# Mutating a nanobody against a bacterial CARD domain-containing protein

The target is a bacterial CARD domain-containing protein.

Target sequence: MASIRRLKKDINYLTDEIVQHGLLINLLYQDVEDKVKDILETALEDRKELMQRVCAKKQTKGVYKQIRKDLIEKVDSSFEKLAELTK

Starting nanobody, numbered sequentially along the chain: QVQLVESGGGLVQAGGSLRLSCAASGRTSSFASMGWFRQAQGKEREFVATINLRDGSTYYTNSVKGRFTISRDDATNTVYLQMNSLKPEDTAIYYCAAPVGPEGPLELTEDDVDYWGQGTQVTVSS

In silico complex, binder last:
Amino acid sequence: MASIRRLKKDINYLTDEIVQHGLLINLLYQDVEDKVKDILETALEDRKELMQRVCAKKQTKGVYKQIRKDLIEKVDSSFEKLAELTK
Amino acid sequence: QVQLVESGGGLVQAGGSLRLSCAASGRTSSFASMGWFRQAQGKEREFVATINLRDGSTYYTNSVKGRFTISRDDATNTVYLQMNSLKPEDTAIYYCAAPVGPEGPLELTEDDVDYWGQGTQVTVSS
């Protein structure tokens, strides 16, 4: 089971999804570019933090489960912030 | 907000059939697969079936092979579990499950699942 490799792939994949969605919002909605930029910068910082935790040398039992839980929460938050810009 | 909503549960006699539905809403493009787990009273939740949303391949736990069929309708973001030849031991709460990512395992564990439905009760009487 290559759960570390899959977790790294998922972090990158979901972050890329957030970025692509933000760029689409920039094309479809006016006057949101600065807010989109802030949301995407947060998503990229979240990616960096999560990758650092995945790659840390000292790992306790259950740490990857917690990292994945945090990933999903952060991704959901970023998408919710982007969705607010379309209202 | 991602939401999974199951329907189609109920009471059925042994040998009968039911079709469960799981309607997915929100940001569903991130799902690697969709599947079903079930939990009988007093037991751990167990894997039942998965369908890979990229290539359509399916995987079933041994106790349901040949009796259950998982399928999907891409137009409605809905996954179905057709349950035939039902047995009393199939009685459980059935949960829809979705891992996210570009790929995922065919046989899911609870730790693989990122989004769960609230469950639908299936009761098979003898």

All structures and effects on binding described here are computational predictions, not measurements.

1. R27K, S30T, D111Q and Y115L were together predicted to destabilize the complex severely. In the starting baseline, the binder's Arg27 (CDR1) formed a salt bridge with target Asp76 and lay against Phe79. In CDR3, Asp111 paired with target Lys65, while Tyr115 covered target Ile72 and hydrogen-bonded to Asp76. The variant had no reliable binding geometry, plausibly because glutamine lacks the charge and leucine the hydroxyl that those contacts used.

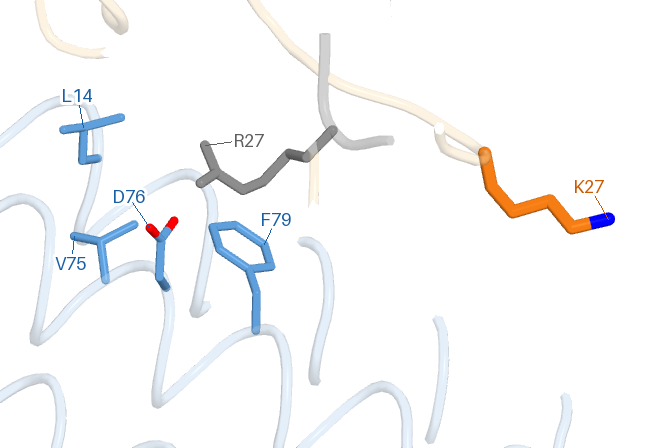
R27K overlaid on the baseline pose near target Leu14, Val75, Asp76 and Phe79, with the old side chain gray, the new one orange and target residues blue. Each close-up shows one of several predicted models, with close polar atoms joined by dashes; a bond that most other predictions lack is treated as absent in the text.

2. S30G, R54Y, P102S and P105I were predicted to be strongly deleterious, and the variant could not be placed with confidence. The binder's CDR3 prolines, Pro102 and Pro105, had rested on target Tyr13 and Arg6, respectively, whereas Ser30 and Arg54 (CDR2) only grazed the target. Losing two prolines may have loosened the loop.

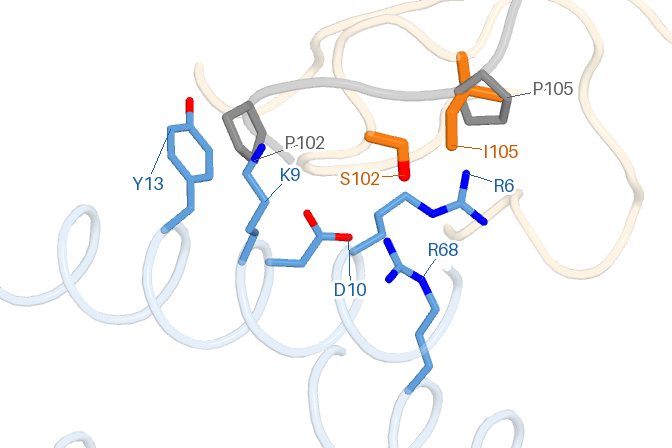
P102S and P105I overlaid on the baseline pose near target Arg6, Lys9, Asp10, Tyr13 and Arg68.

3. S29F with P102E was predicted to boost binding, and this variant became the baseline. The binder's Ser29 had made a backbone hydrogen bond to target Tyr13; Phe29 instead packed against target His21 and Phe79, rings that suit an aromatic partner. Binder Glu102 kept the proline's contact with Tyr13, although Asp111 lost its packing on target Lys65. The new aromatic contacts are a likely source of the gain, but neither mutation was tested alone.

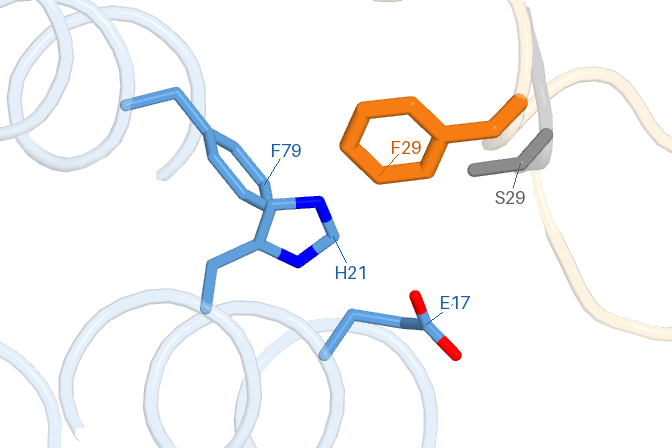
S29F beside target Glu17, His21 and Phe79.

4. Combining F29V and Y115N was predicted to diminish binding sharply, leaving no dependable pose. Both mutations removed a binder ring. Valine is probably too short to span target His21 and Phe79, and asparagine, although able to hydrogen-bond, offers little nonpolar surface to target Ile72.

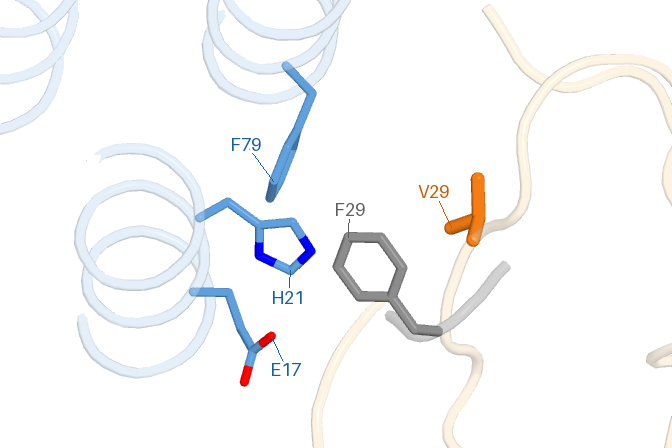
F29V overlaid on the baseline pose near target Glu17, His21 and Phe79.

5. The pair E102G and E107I was predicted to be deleterious. Binder Gly102 gained a backbone hydrogen bond to target Asp10 but gave up the packing on Tyr13, while binder position 107 made no lasting contact with either side chain. This suggests that covering Tyr13 was worth more than the new bond, though an indirect effect of E107I is possible.

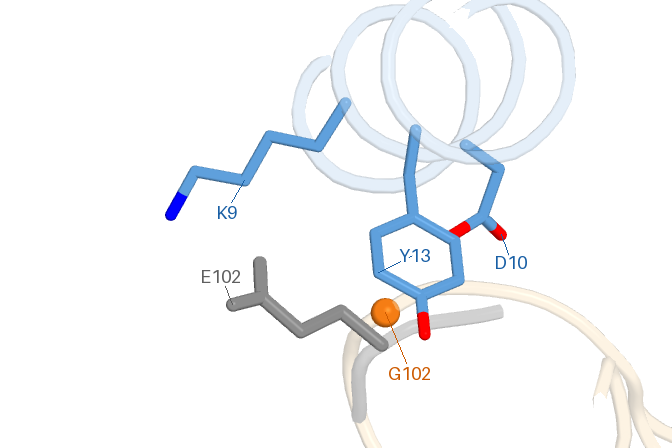
E102G beside target Lys9, Asp10 and Tyr13.

6. P99L, E103G, P105G and D114F, all in CDR3, were predicted to destabilize the complex greatly. No credible pose emerged. The first three binder positions had only brushed target Arg6, but Asp114 had formed a salt bridge with target Arg68 and touched Ile72. Phenylalanine cannot supply that charge, and two extra glycines may also have made the loop too mobile.

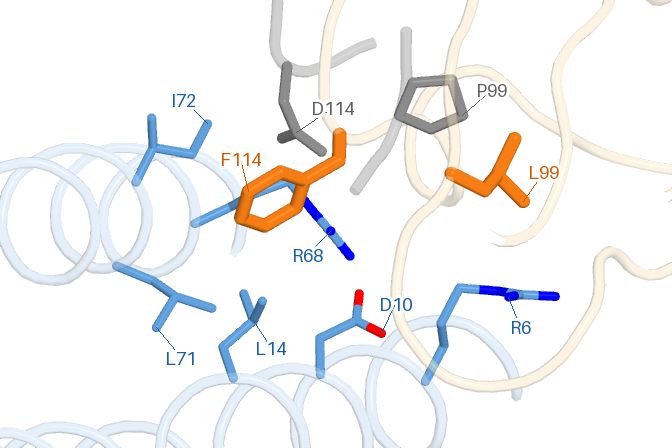
D114F and P99L with target Arg6, Asp10, Leu14, Arg68, Leu71 and Ile72.

7. A large drop in binding was predicted for F29S with S30N, and the binder's position became uncertain. Serine removed the ring that had met target His21 and Phe79. Yet the starting design held a pose with Ser29, so the context probably mattered too, perhaps the bulkier asparagine at binder position 30, which had lightly touched target Leu14 and Phe79.

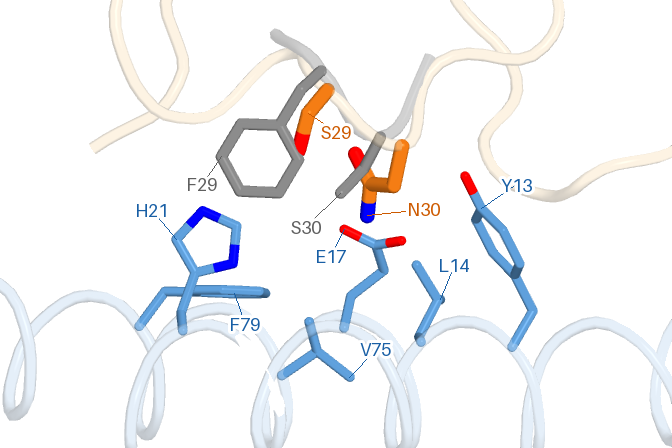
F29S and S30N overlaid on the baseline pose near target Tyr13, Leu14, Glu17, His21, Val75 and Phe79.

8. F29S, E102G, E103G and D114F were predicted to be highly deleterious and gave no trustworthy model of the complex. The mutations stripped away the binder side chains that engaged target His21 and Phe79, Tyr13, and Arg68. With several separate sites disturbed, no single loss can be blamed.

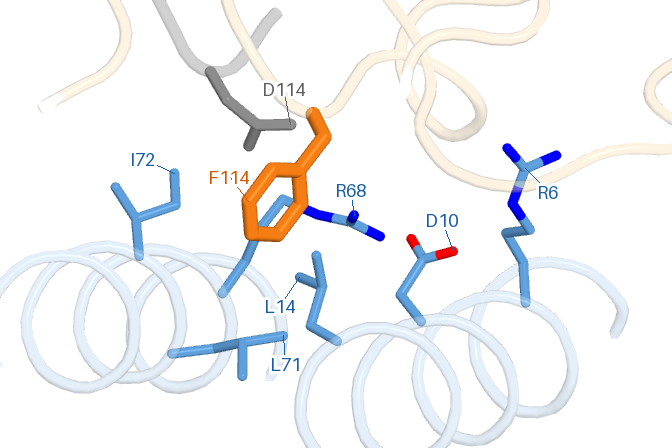
D114F with target Arg6, Asp10, Leu14, Arg68, Leu71 and Ile72.

9. With V100I and D114Y, predicted binding fell steeply and no pose was well supported. The binder's Val100, in CDR3, had packed on target Leu14 while its backbone hydrogen-bonded to Arg68, the salt-bridge partner of binder Asp114. Enlarging both residues may have crowded this site as well as removing its negative charge.

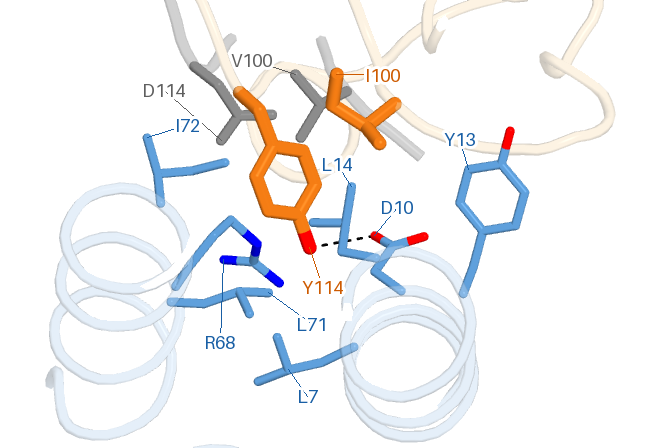
V100I and D114Y with target Leu7, Asp10, Tyr13, Leu14, Arg68, Leu71 and Ile72.

10. R27K, S30A, E102L and G104A were predicted to diminish binding. Binder Lys27 still lay against target Phe79 but lost the salt bridge to Asp76, suggesting that arginine's reach and shape mattered beyond its charge. Binder Leu102 kept the packing on target Tyr13 and added a backbone hydrogen bond to Asp10, while the alanines made little or no contact. Elsewhere, binder Phe29 slipped off target His21, and binder Tyr115 stopped packing on Asp76.

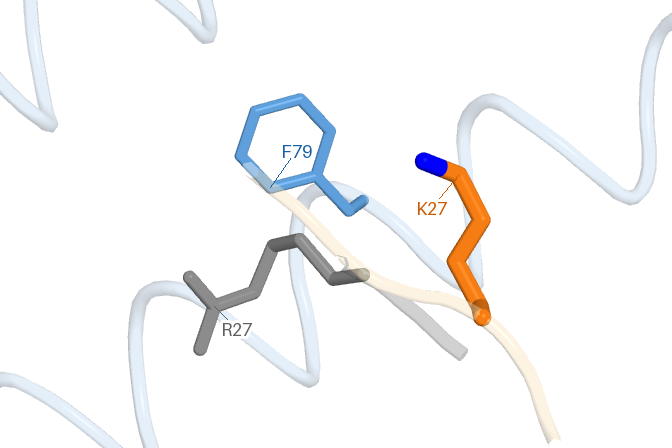
R27K beside target Phe79, with the baseline binder overlaid on the variant's pose.

11. V100I with D114F was predicted to destabilize the complex heavily, again without a convincing pose. As in variant 9, an uncharged ring replaced the binder's acidic partner for target Arg68. Because both variants also carried V100I, the lost salt bridge cannot be separated from possible crowding at target Leu14.

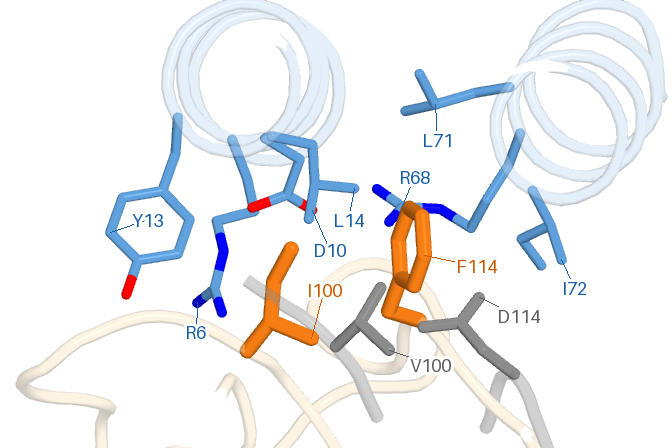
V100I and D114F with target Arg6, Asp10, Tyr13, Leu14, Arg68, Leu71 and Ile72.

12. S33A, P99V, G104P and T109S were predicted to stabilize the complex, and all four were carried into the new baseline. Binder Ala33 and Ser109 made no persistent contact, Val99 skimmed target Arg6 and Arg68, and Pro104 skimmed Arg6. The gains came elsewhere: binder Glu102 formed a backbone hydrogen bond to target Asp10, and binder Pro105 and Asp111 regained their packing on Arg6 and Lys65, respectively. The mutations may have settled CDR3 into a better shape, since proline restricts a backbone that glycine leaves free.

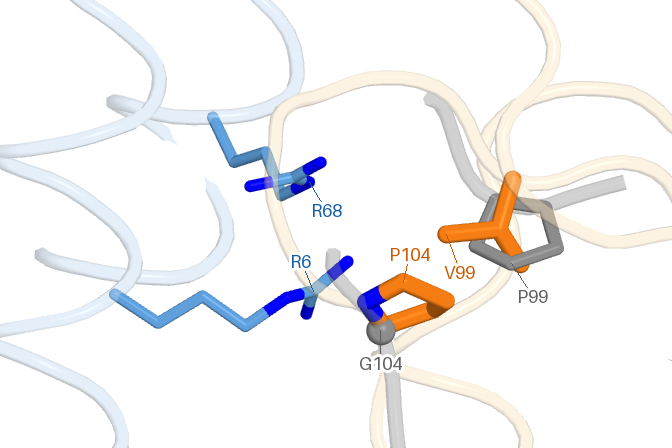
P99V and G104P beside target Arg6 and Arg68.

13. For G101A, P104I, D112Y and Y115L, the prediction was strongly deleterious, with no well-defined docking. The binder lost Asp112, which had formed a salt bridge with target Arg6, and Tyr115, which had engaged Ile72 and Asp76. Binder Gly101 had lain near target Asp10, Tyr13 and Leu14, where even a methyl group might be unwelcome.

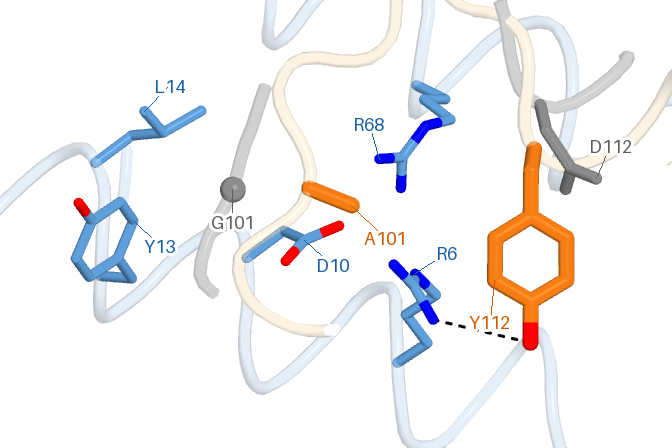
G101A and D112Y with target Arg6, Asp10, Tyr13, Leu14 and Arg68.

14. F29S, V99A, E102P and E103G were predicted to diminish binding greatly, and the pose was left unresolved. The binder lost its ring against target His21 and Phe79. In addition, proline has no backbone NH, so binder position 102 could presumably no longer donate a hydrogen bond to target Asp10.

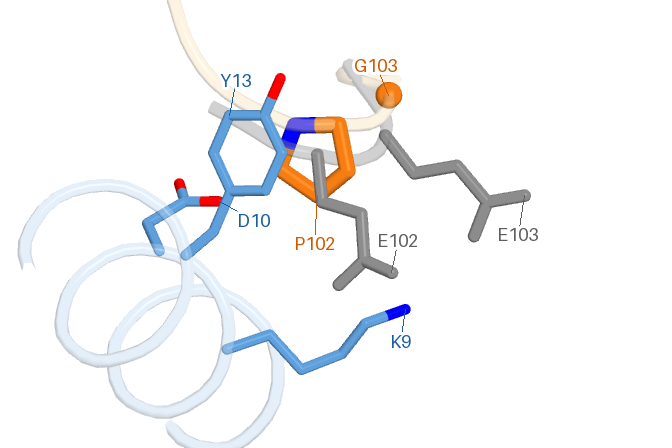
E102P and E103G beside target Lys9, Asp10 and Tyr13.

15. E102Y, E103D, D112E and D114S were predicted to destabilize the complex. Binder Tyr102 preserved the contacts with target Asp10 and Tyr13, Asp103 remained peripheral, and Glu112 kept the salt bridge to target Arg6 while also packing against it. Binder Ser114 still touched target Ile72 but lost the salt bridge to Arg68, and the backbone bond from binder Val100 to that arginine disappeared too. Releasing Arg68 is the most plausible cause.

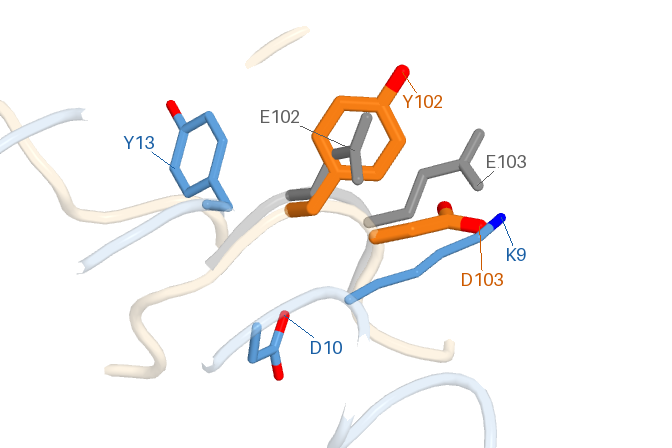
E102Y and E103D beside target Lys9, Asp10 and Tyr13.

16. E102P and P104G, which restored two starting residues, were predicted to be severely deleterious. Binder Pro102 packed on target Lys9 and Tyr13 but made no hydrogen bond to Asp10, and Gly104 drifted out of contact. Binder Pro105 and Asp111 also lost their packing on target Arg6 and Lys65. All three gains of variant 12 were thus undone, consistent with a role for loop shape.

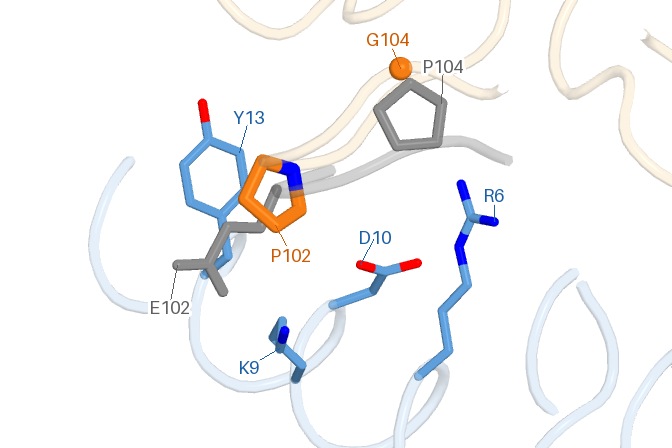
E102P and P104G beside target Arg6, Lys9, Asp10 and Tyr13.

17. V100K, G101R, E102D and Y115G were predicted to diminish binding drastically. No reliable arrangement was found. Two long, positive side chains replaced small binder residues near target Leu14 and, for position 100, the like-charged Arg68, probably causing crowding and repulsion. Glycine at binder position 115 also left nothing to cover target Ile72.

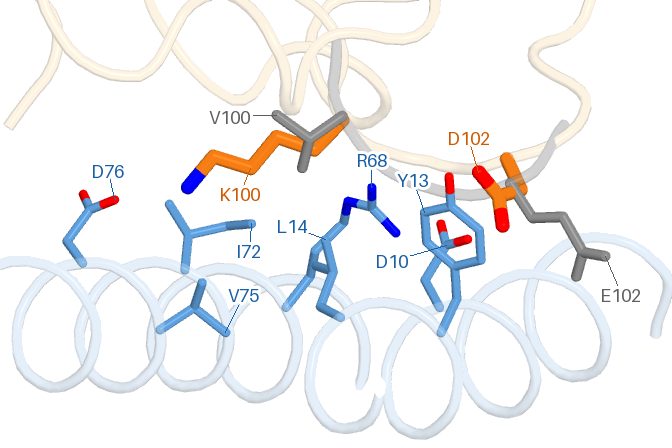
E102D and V100K overlaid on the baseline pose near target Asp10, Tyr13, Leu14, Arg68, Ile72, Val75 and Asp76.

18. Together, V99A, E102I, P104G and E107I were predicted to destabilize the complex strongly. Binder Ile102 kept the backbone bond to target Asp10 and packed on Lys9 and Tyr13, while Ala99, Gly104 and Ile107 had no stable contacts. Binder Phe29 shifted from target His21 to Glu17. These modest changes hardly explain so large a loss, although the P104G shared with variant 16 again points to CDR3 flexibility.

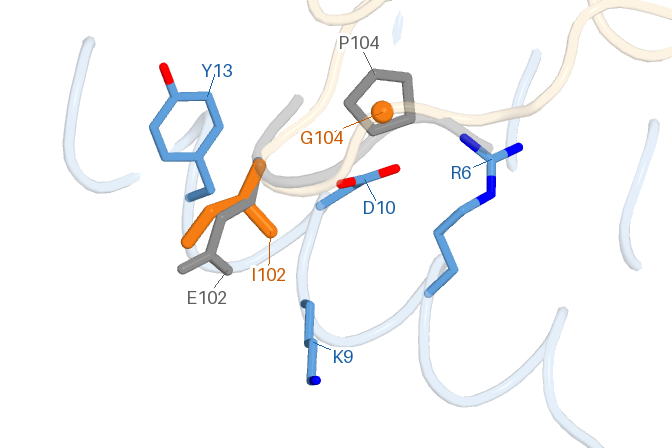
E102I and P104G beside target Arg6, Lys9, Asp10 and Tyr13.

Variant 12 was the best design overall, differing from the start by S29F, S33A, P99V, P102E, G104P and T109S. It was predicted to bind far better than the starting nanobody, with moderate confidence in the modelled interface.

Final sequence: QVQLVESGGGLVQAGGSLRLSCAASGRTFSFAAMGWFRQAQGKEREFVATINLRDGSTYYTNSVKGRFTISRDDATNTVYLQMNSLKPEDTAIYYCAAVVGEEPPLELSEDDVDYWGQGTQVTVSS

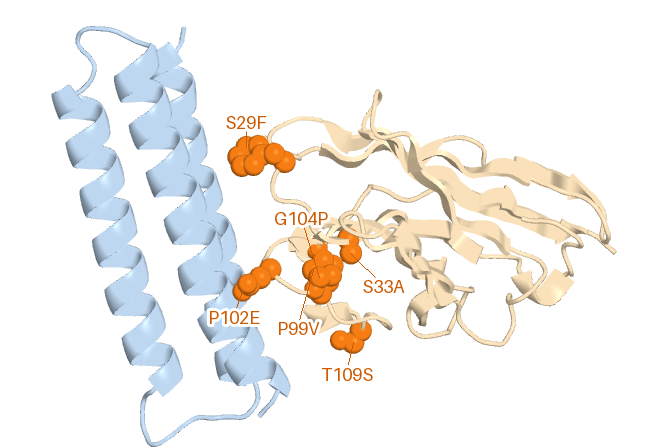
The final complex, with the target pale blue, the binder pale orange and side chains that differ from the start shown as orange spheres.

The predictions favor a binder that matches the charges on this target's helices and covers the nonpolar surface between them, although no mutation was tested alone. Acidic residues at binder positions 111, 112 and 114 pair with target Lys65, Arg6 and Arg68, respectively, and arginine at position 27 reaches target Asp76 while resting on Phe79. An aromatic ring at binder position 29 suits target His21 and Phe79, and tyrosine at 115 both covers Ile72 and hydrogen-bonds to Asp76.

At binder position 100, a compact valine fits target Leu14 and leaves the backbone bonded to Arg68. Position 102 appears to need a side chain against target Tyr13 and a backbone NH for Asp10; several residues supplied both, but glutamate was the one in the best design. That design also had a hydrogen bond from binder Arg54 to target Tyr13, Pro105 against target Arg6, and a proline at 104 that may brace the loop.

The predictions argue against removing the acidic partner of target Arg68, shrinking the binder's rings at positions 29 and 115, enlarging positions 100 and 101, or adding glycines to CDR3.